The binder covers a surface of a bacterial EthD family reductase made up of a helical stretch, the loop that follows it and the start of a strand. Charged side chains cluster at one end of this patch, while much of the rest is methionine, glycine, proline and branched nonpolar residues. The binder, a 72-residue minibinder, meets it mainly with its first two helices.

Target sequence: MIRVLTLYPSKEGSKFNFDYYINKHMKLVRDRLGDSLLKDEVDQGLGTIEPGTPAPFQVVCHMWFNSMDEMRESMGTHGPELVADIPNYTDIVPVSQVSEISVS

Starting binder sequence: PSEEFILAAKKFKAFVQGLLEKAKKGEKPSEVVLKTLMQDAEIFFGPYANDPRIKEDFQDVKEILAQAIALR

All structures and binding effects here are computed predictions, not experimental measurements. Each round alters the working design, meaning the best binder so far, and is judged against it. Changes always refer to binder residues.

## Round 1: S2Y+F15L

Q: What does S2Y+F15L do, enlarging a residue in the opening loop and shrinking one in helix 1?

A: Predicted affinity decreases sharply, and the pair is dropped. Binder S2 hydrogen-bonds to target E73, whereas Y2 finds no lasting partner. F15 lies against target P80 and E81, but L15 keeps only P80, and binder A8 also loses target T77. Either change, or both, could be responsible.

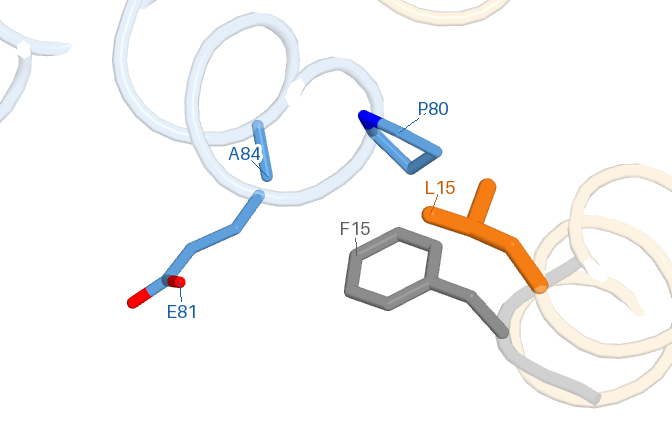
F15L near target P80, E81 and A84, with the old side chain in gray, the new one in orange and target residues in blue. The close-ups each come from a single predicted structure, whose polar contacts are dashed; the discussion ignores those that don't recur across predictions.

## Round 2: F5M

Q: How does F5M fare, exchanging a ring early in helix 1 for a sulfur-containing chain?

A: The variant is expected to be a much stronger binder and becomes the working design. Both side chains rest against target R72 and E73, so the contacts alone do not explain the gain. Flexible methionine may fit along these long side chains more easily than a rigid ring.

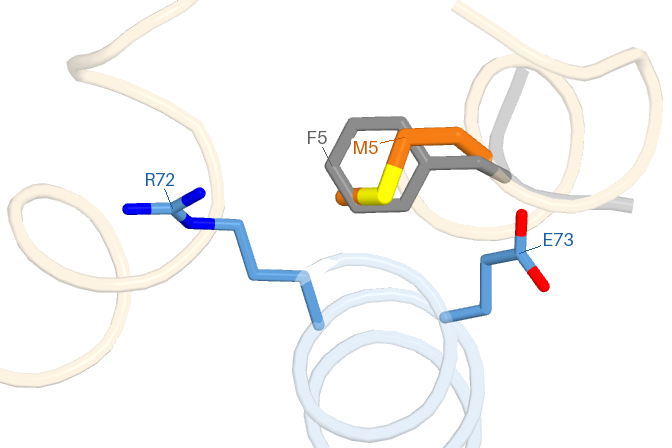
F5M beside target R72 and E73.

## Round 3: I43E+Y48M

Q: What follows from I43E+Y48M, in helix 2 and the loop after it?

A: The pair is predicted to impair binding and is set aside. Binder I43 makes a backbone hydrogen bond to target R72, while E43 bonds to target S96 instead. Y48 only grazes target D69 and R72, and M48 has no stable contact. The new bond may not repay the cost of partly burying a charge, though neither change is tested alone.

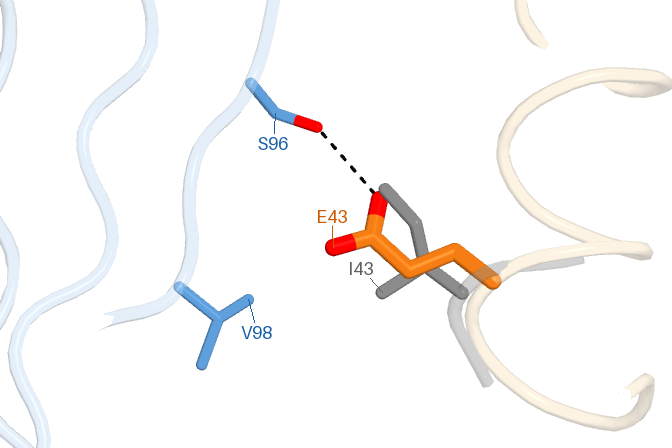
I43E with target S96 and V98.

## Round 4: F44Q

Q: What happens when F44Q puts a polar amide in helix 2?

A: This is a poorer predicted binder, so F44 stays. Its ring sits against target M71, M75 and G76. Glutamine keeps the last two but trades M71 for R72. A patch of methionine and glycine probably suits a nonpolar side chain better than an amide that needs hydrogen-bond partners.

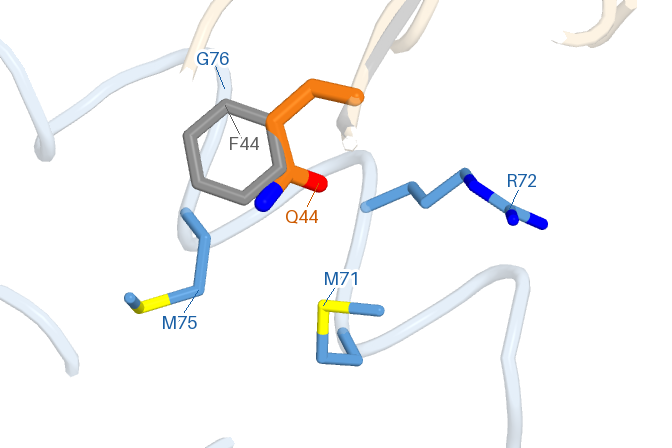
F44Q among target M71, R72, M75 and G76.

## Round 5: E4K

Q: E4K reverses a charge near the start of helix 1. What is the effect?

A: Predicted affinity increases, and K4 joins M5 in the working design. Binder E4 touches target E73, bringing two negative charges close together. Lysine keeps the contact and removes the repulsion, which is the likely source of the gain even though no salt bridge appears.

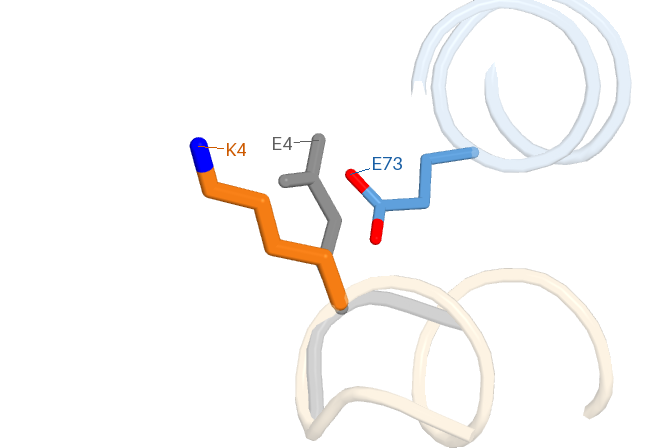
E4K next to target E73.

## Round 6: M5H

Q: How does the design respond to M5H, which places a polar ring in helix 1?

A: It is expected to be a weaker binder, and M5 is retained. Histidine touches the same target residues, R72 and E73, and binder Y48 even gains a hydrogen bond to target D69. The contacts leave the loss unexplained, but both rings seen here trail methionine, suggesting that flexibility matters.

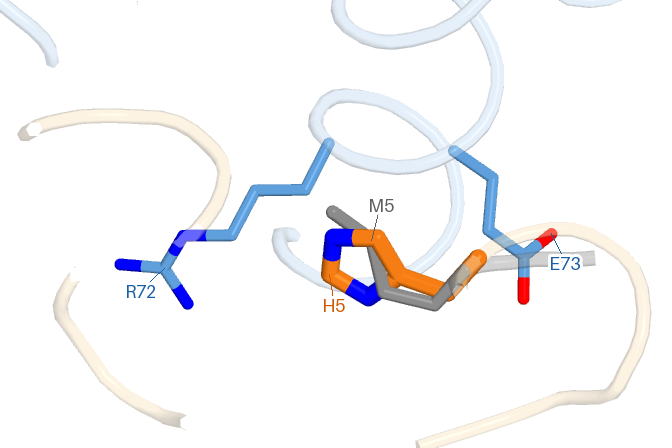
M5H alongside target R72 and E73.

## Round 7: F12L

Q: What comes of F12L, a smaller nonpolar residue in the middle of helix 1?

A: Predicted affinity is about the same, and the working design keeps F12. The ring leans on target P80, which leucine only brushes. Binder A8 also loses target G76 and T77, and binder K11 loses T77. These contacts may contribute little, or their loss may be offset in a way that is not evident.

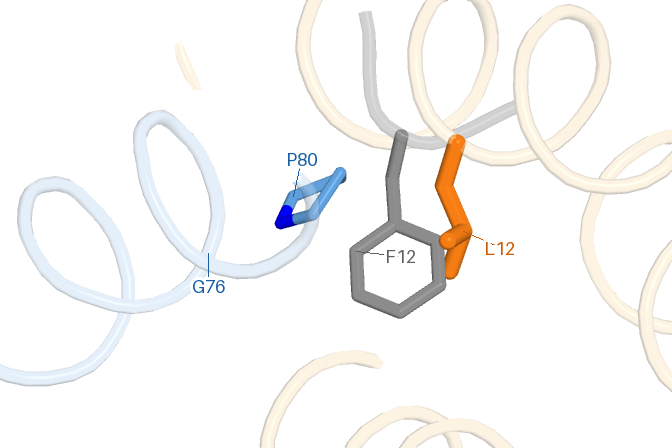
F12L near target G76 and P80.

## Round 8: I43F

Q: What does I43F do by adding an aromatic ring to helix 2?

A: The change is predicted to impair binding and is not kept. F43 preserves the backbone hydrogen bond to target R72 and adds packing against target M71, R72 and V98, while binder F44 also reaches R72. Further along the helix, however, binder T36 loses target I86 and P94, and binder Q39 loses its hydrogen bond to the P94 backbone. The ring may gain local contact by shifting how the helix sits.

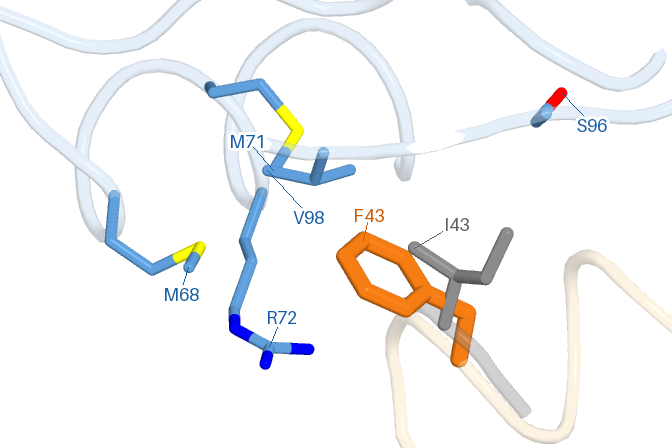
I43F with target M68, M71, R72, S96 and V98.

## Round 9: F44G

Q: F44G removes a side chain from helix 2. How does the design fare?

A: Predicted affinity decreases, so the change is dropped. Contact with target M71, M75 and G76 gives way to a faint touch on target R72. The likely cost is an uncovered nonpolar patch, and glycine also tends to destabilize helices.

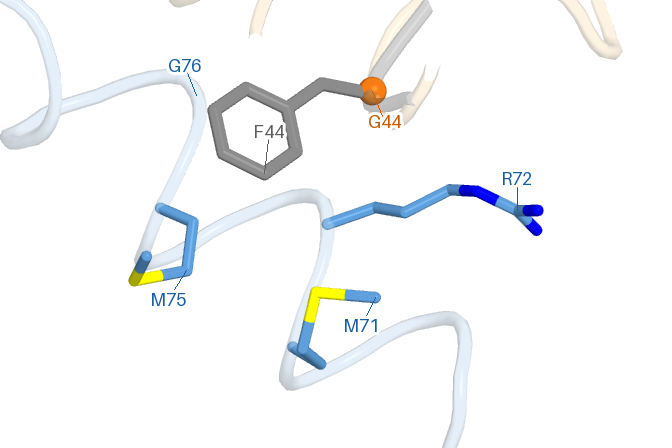
F44G facing target M71, R72, M75 and G76.

## Round 10: I43V

Q: What is the result of I43V, which trims one carbon from a helix 2 side chain?

A: The variant is a poorer predicted binder, and I43 remains. The backbone hydrogen bond to target R72 survives, but binder T36 again loses target I86 and P94, and binder Q39 its bond to the P94 backbone. Since a larger and a smaller residue bring the same distant losses, isoleucine may be the size that seats helix 2 best.

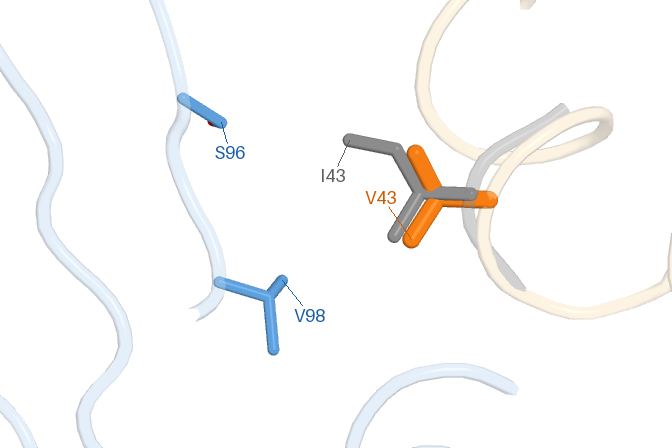
I43V beside target S96 and V98.

## Round 11: L37I+D40N

Q: How does L37I+D40N play out, moving a branch and removing a charge in helix 2?

A: Predicted binding is essentially unchanged, and neither change is carried forward. L37 touches target P80 and V83, and I37 only V83. D40 skims target V83 and S96, and N40 just V83. Elsewhere, binder F12 gains target G76 and G79 and binder F44 gains target R72, while binder A8 and K11 lose target T77 and binder F15 loses target E81. Gains and losses may roughly cancel.

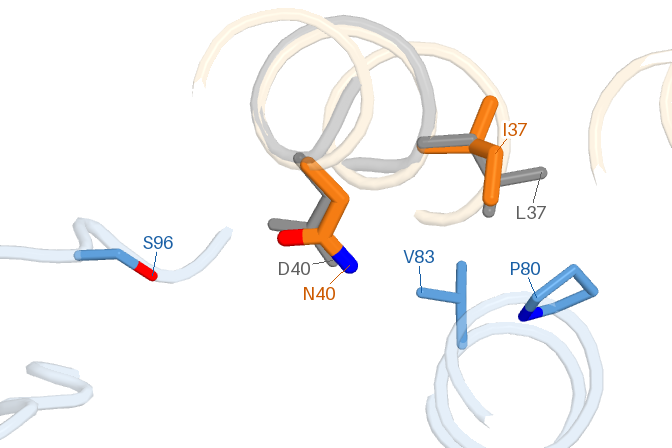
L37I+D40N with target P80, V83 and S96.

## Round 12: M5I+T36S

Q: What happens with M5I+T36S, which adds a branch in helix 1 and removes one in helix 2?

A: The result is expected to be a weaker binder and is set aside. I5 keeps the contacts with target R72 and E73. T36 reaches target V83, I86 and P94, but S36 reaches only V83. The missing methyl group may outweigh a new hydrogen bond from binder K11 to the backbone of target T77, although the stiffer I5 could also contribute.

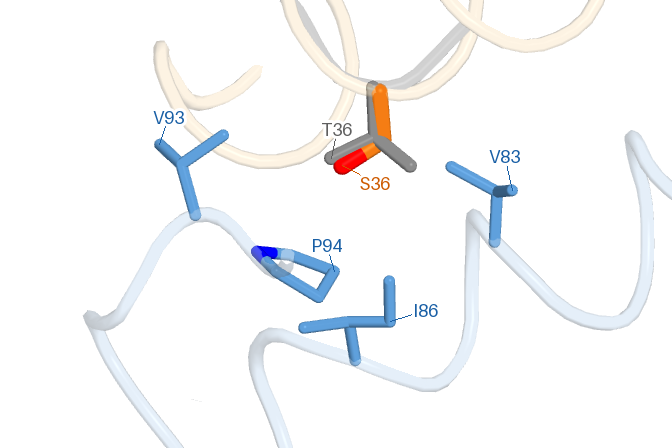
T36S near target V83, I86, V93 and P94.

## Round 13: V33L

Q: V33L lengthens a side chain early in helix 2. What follows?

A: Predicted affinity decreases steeply, so V33 stays. Valine nestles among target V83, A84 and P87, and leucine loses P87 despite being larger. In helix 1, binder K11 loses target T77 and binder F15 loses target E81. This suggests a snug site where extra length disturbs the wider fit.

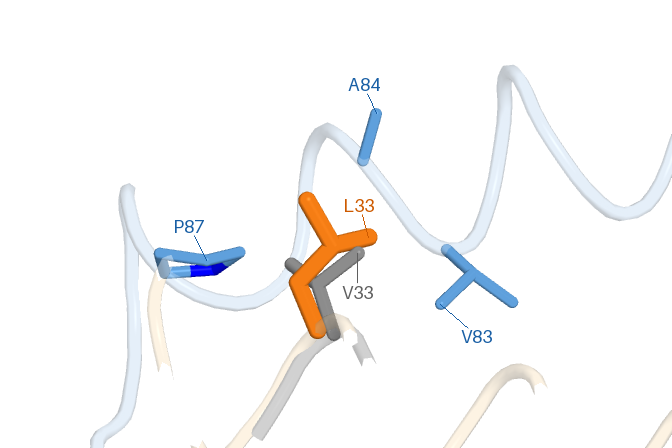
V33L among target V83, A84 and P87.

## Round 14: V32L

Q: What does the same exchange do one position earlier, as V32L?

A: It is predicted to impair binding, and V32 is retained. Both residues contact target I86, D91, I92 and V93. However, binder K35 loses target V93, binder T36 loses target I86, and binder Q39 loses its backbone partner, target P94. Binder F12 gains target G76, apparently too little to compensate. Leucine may prop helix 2 away from the target's loop.

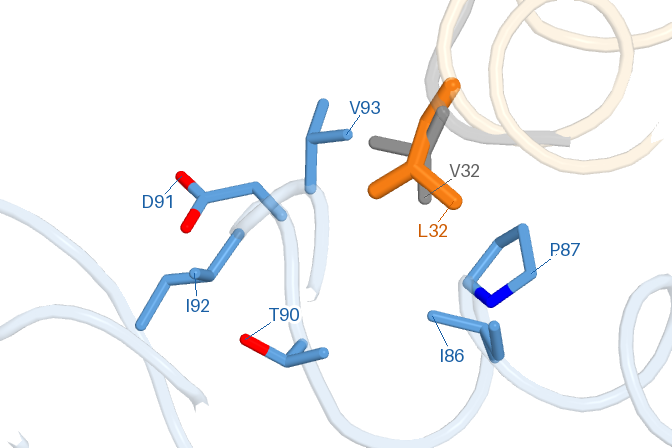
V32L with target I86, P87, T90, D91, I92 and V93.

## Round 15: F12W+F44L

Q: How does F12W+F44L fare, enlarging a ring in helix 1 and removing one from helix 2?

A: The variant is a better predicted binder and becomes the working design. W12 keeps the contact with target P80, adds target G79 and hydrogen-bonds to the backbone of target G76. L44 keeps target M75 and exchanges M71 and G76 for R72. Binder K11 now bonds to the backbone of target T77, although A8 and K11 no longer pack against it and binder F15 loses target E81. Tryptophan's ring NH, which phenylalanine lacks, is a plausible advantage, but the gain belongs to the pair.

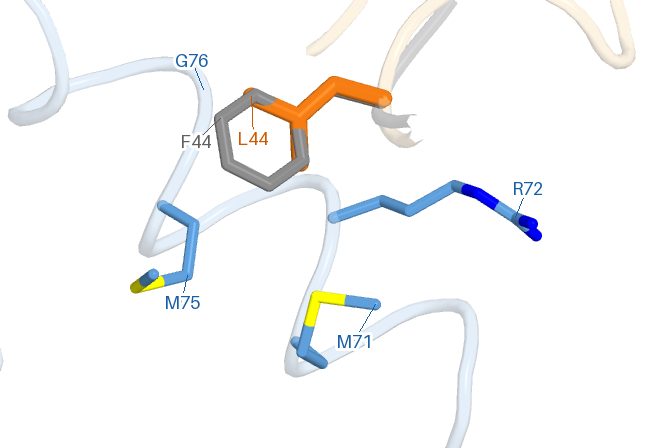
F44L beside target M71, R72, M75 and G76.

## Round 16: S30P

Q: What is the effect of S30P, a proline in the loop before helix 2?

A: Predicted affinity holds about level, and S30 stays. Serine and proline both rest against target P87, so the stiffer residue finds no new partner and seems simply to be tolerated.

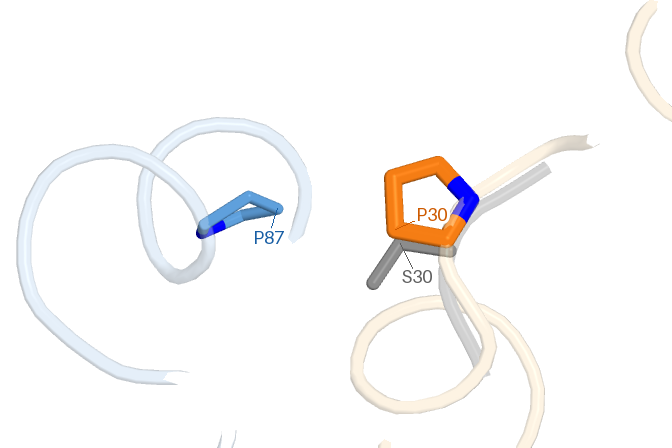
S30P next to target P87.

## What the target favors

The best design carries E4K+F5M+F12W+F44L. It is expected to be a much stronger binder than the start, and its interface is predicted with confidence.

Final binder sequence: PSEKMILAAKKWKAFVQGLLEKAKKGEKPSEVVLKTLMQDAEILFGPYANDPRIKEDFQDVKEILAQAIALR

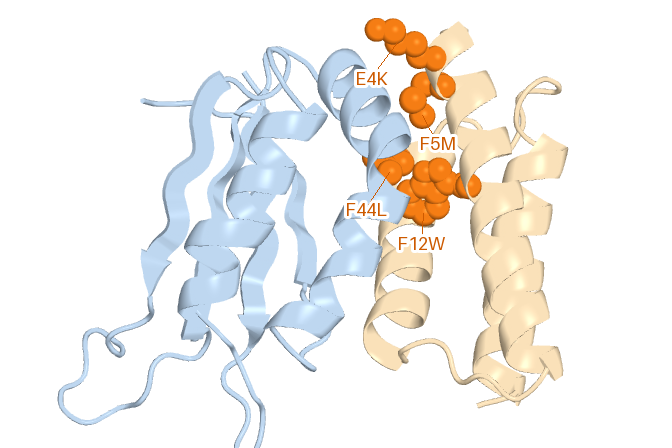
The final complex, with the target in pale blue, the binder in pale orange and side chains that differ from the start as orange spheres.

On binder helix 1, the predictions favor lysine over glutamate at position 4, beside target E73, and flexible methionine over a ring at position 5. They favor W12, bonded to the backbone of target G76, in combination with L44. S2 and F15 are best kept, since replacing them together is very costly.

On helix 2, the predictions favor close fit over bulk: valines at 32 and 33, isoleucine at 43 and a nonpolar side chain at 44 against target M75. Binder T36 and Q39 appear to anchor this helix at target P94, as several poorer variants lose those contacts. Positions 30, 37 and 40 tolerate the changes tried. The models advise against leucine at 32 and especially 33, a larger or smaller residue at 43, and glutamine or glycine at 44.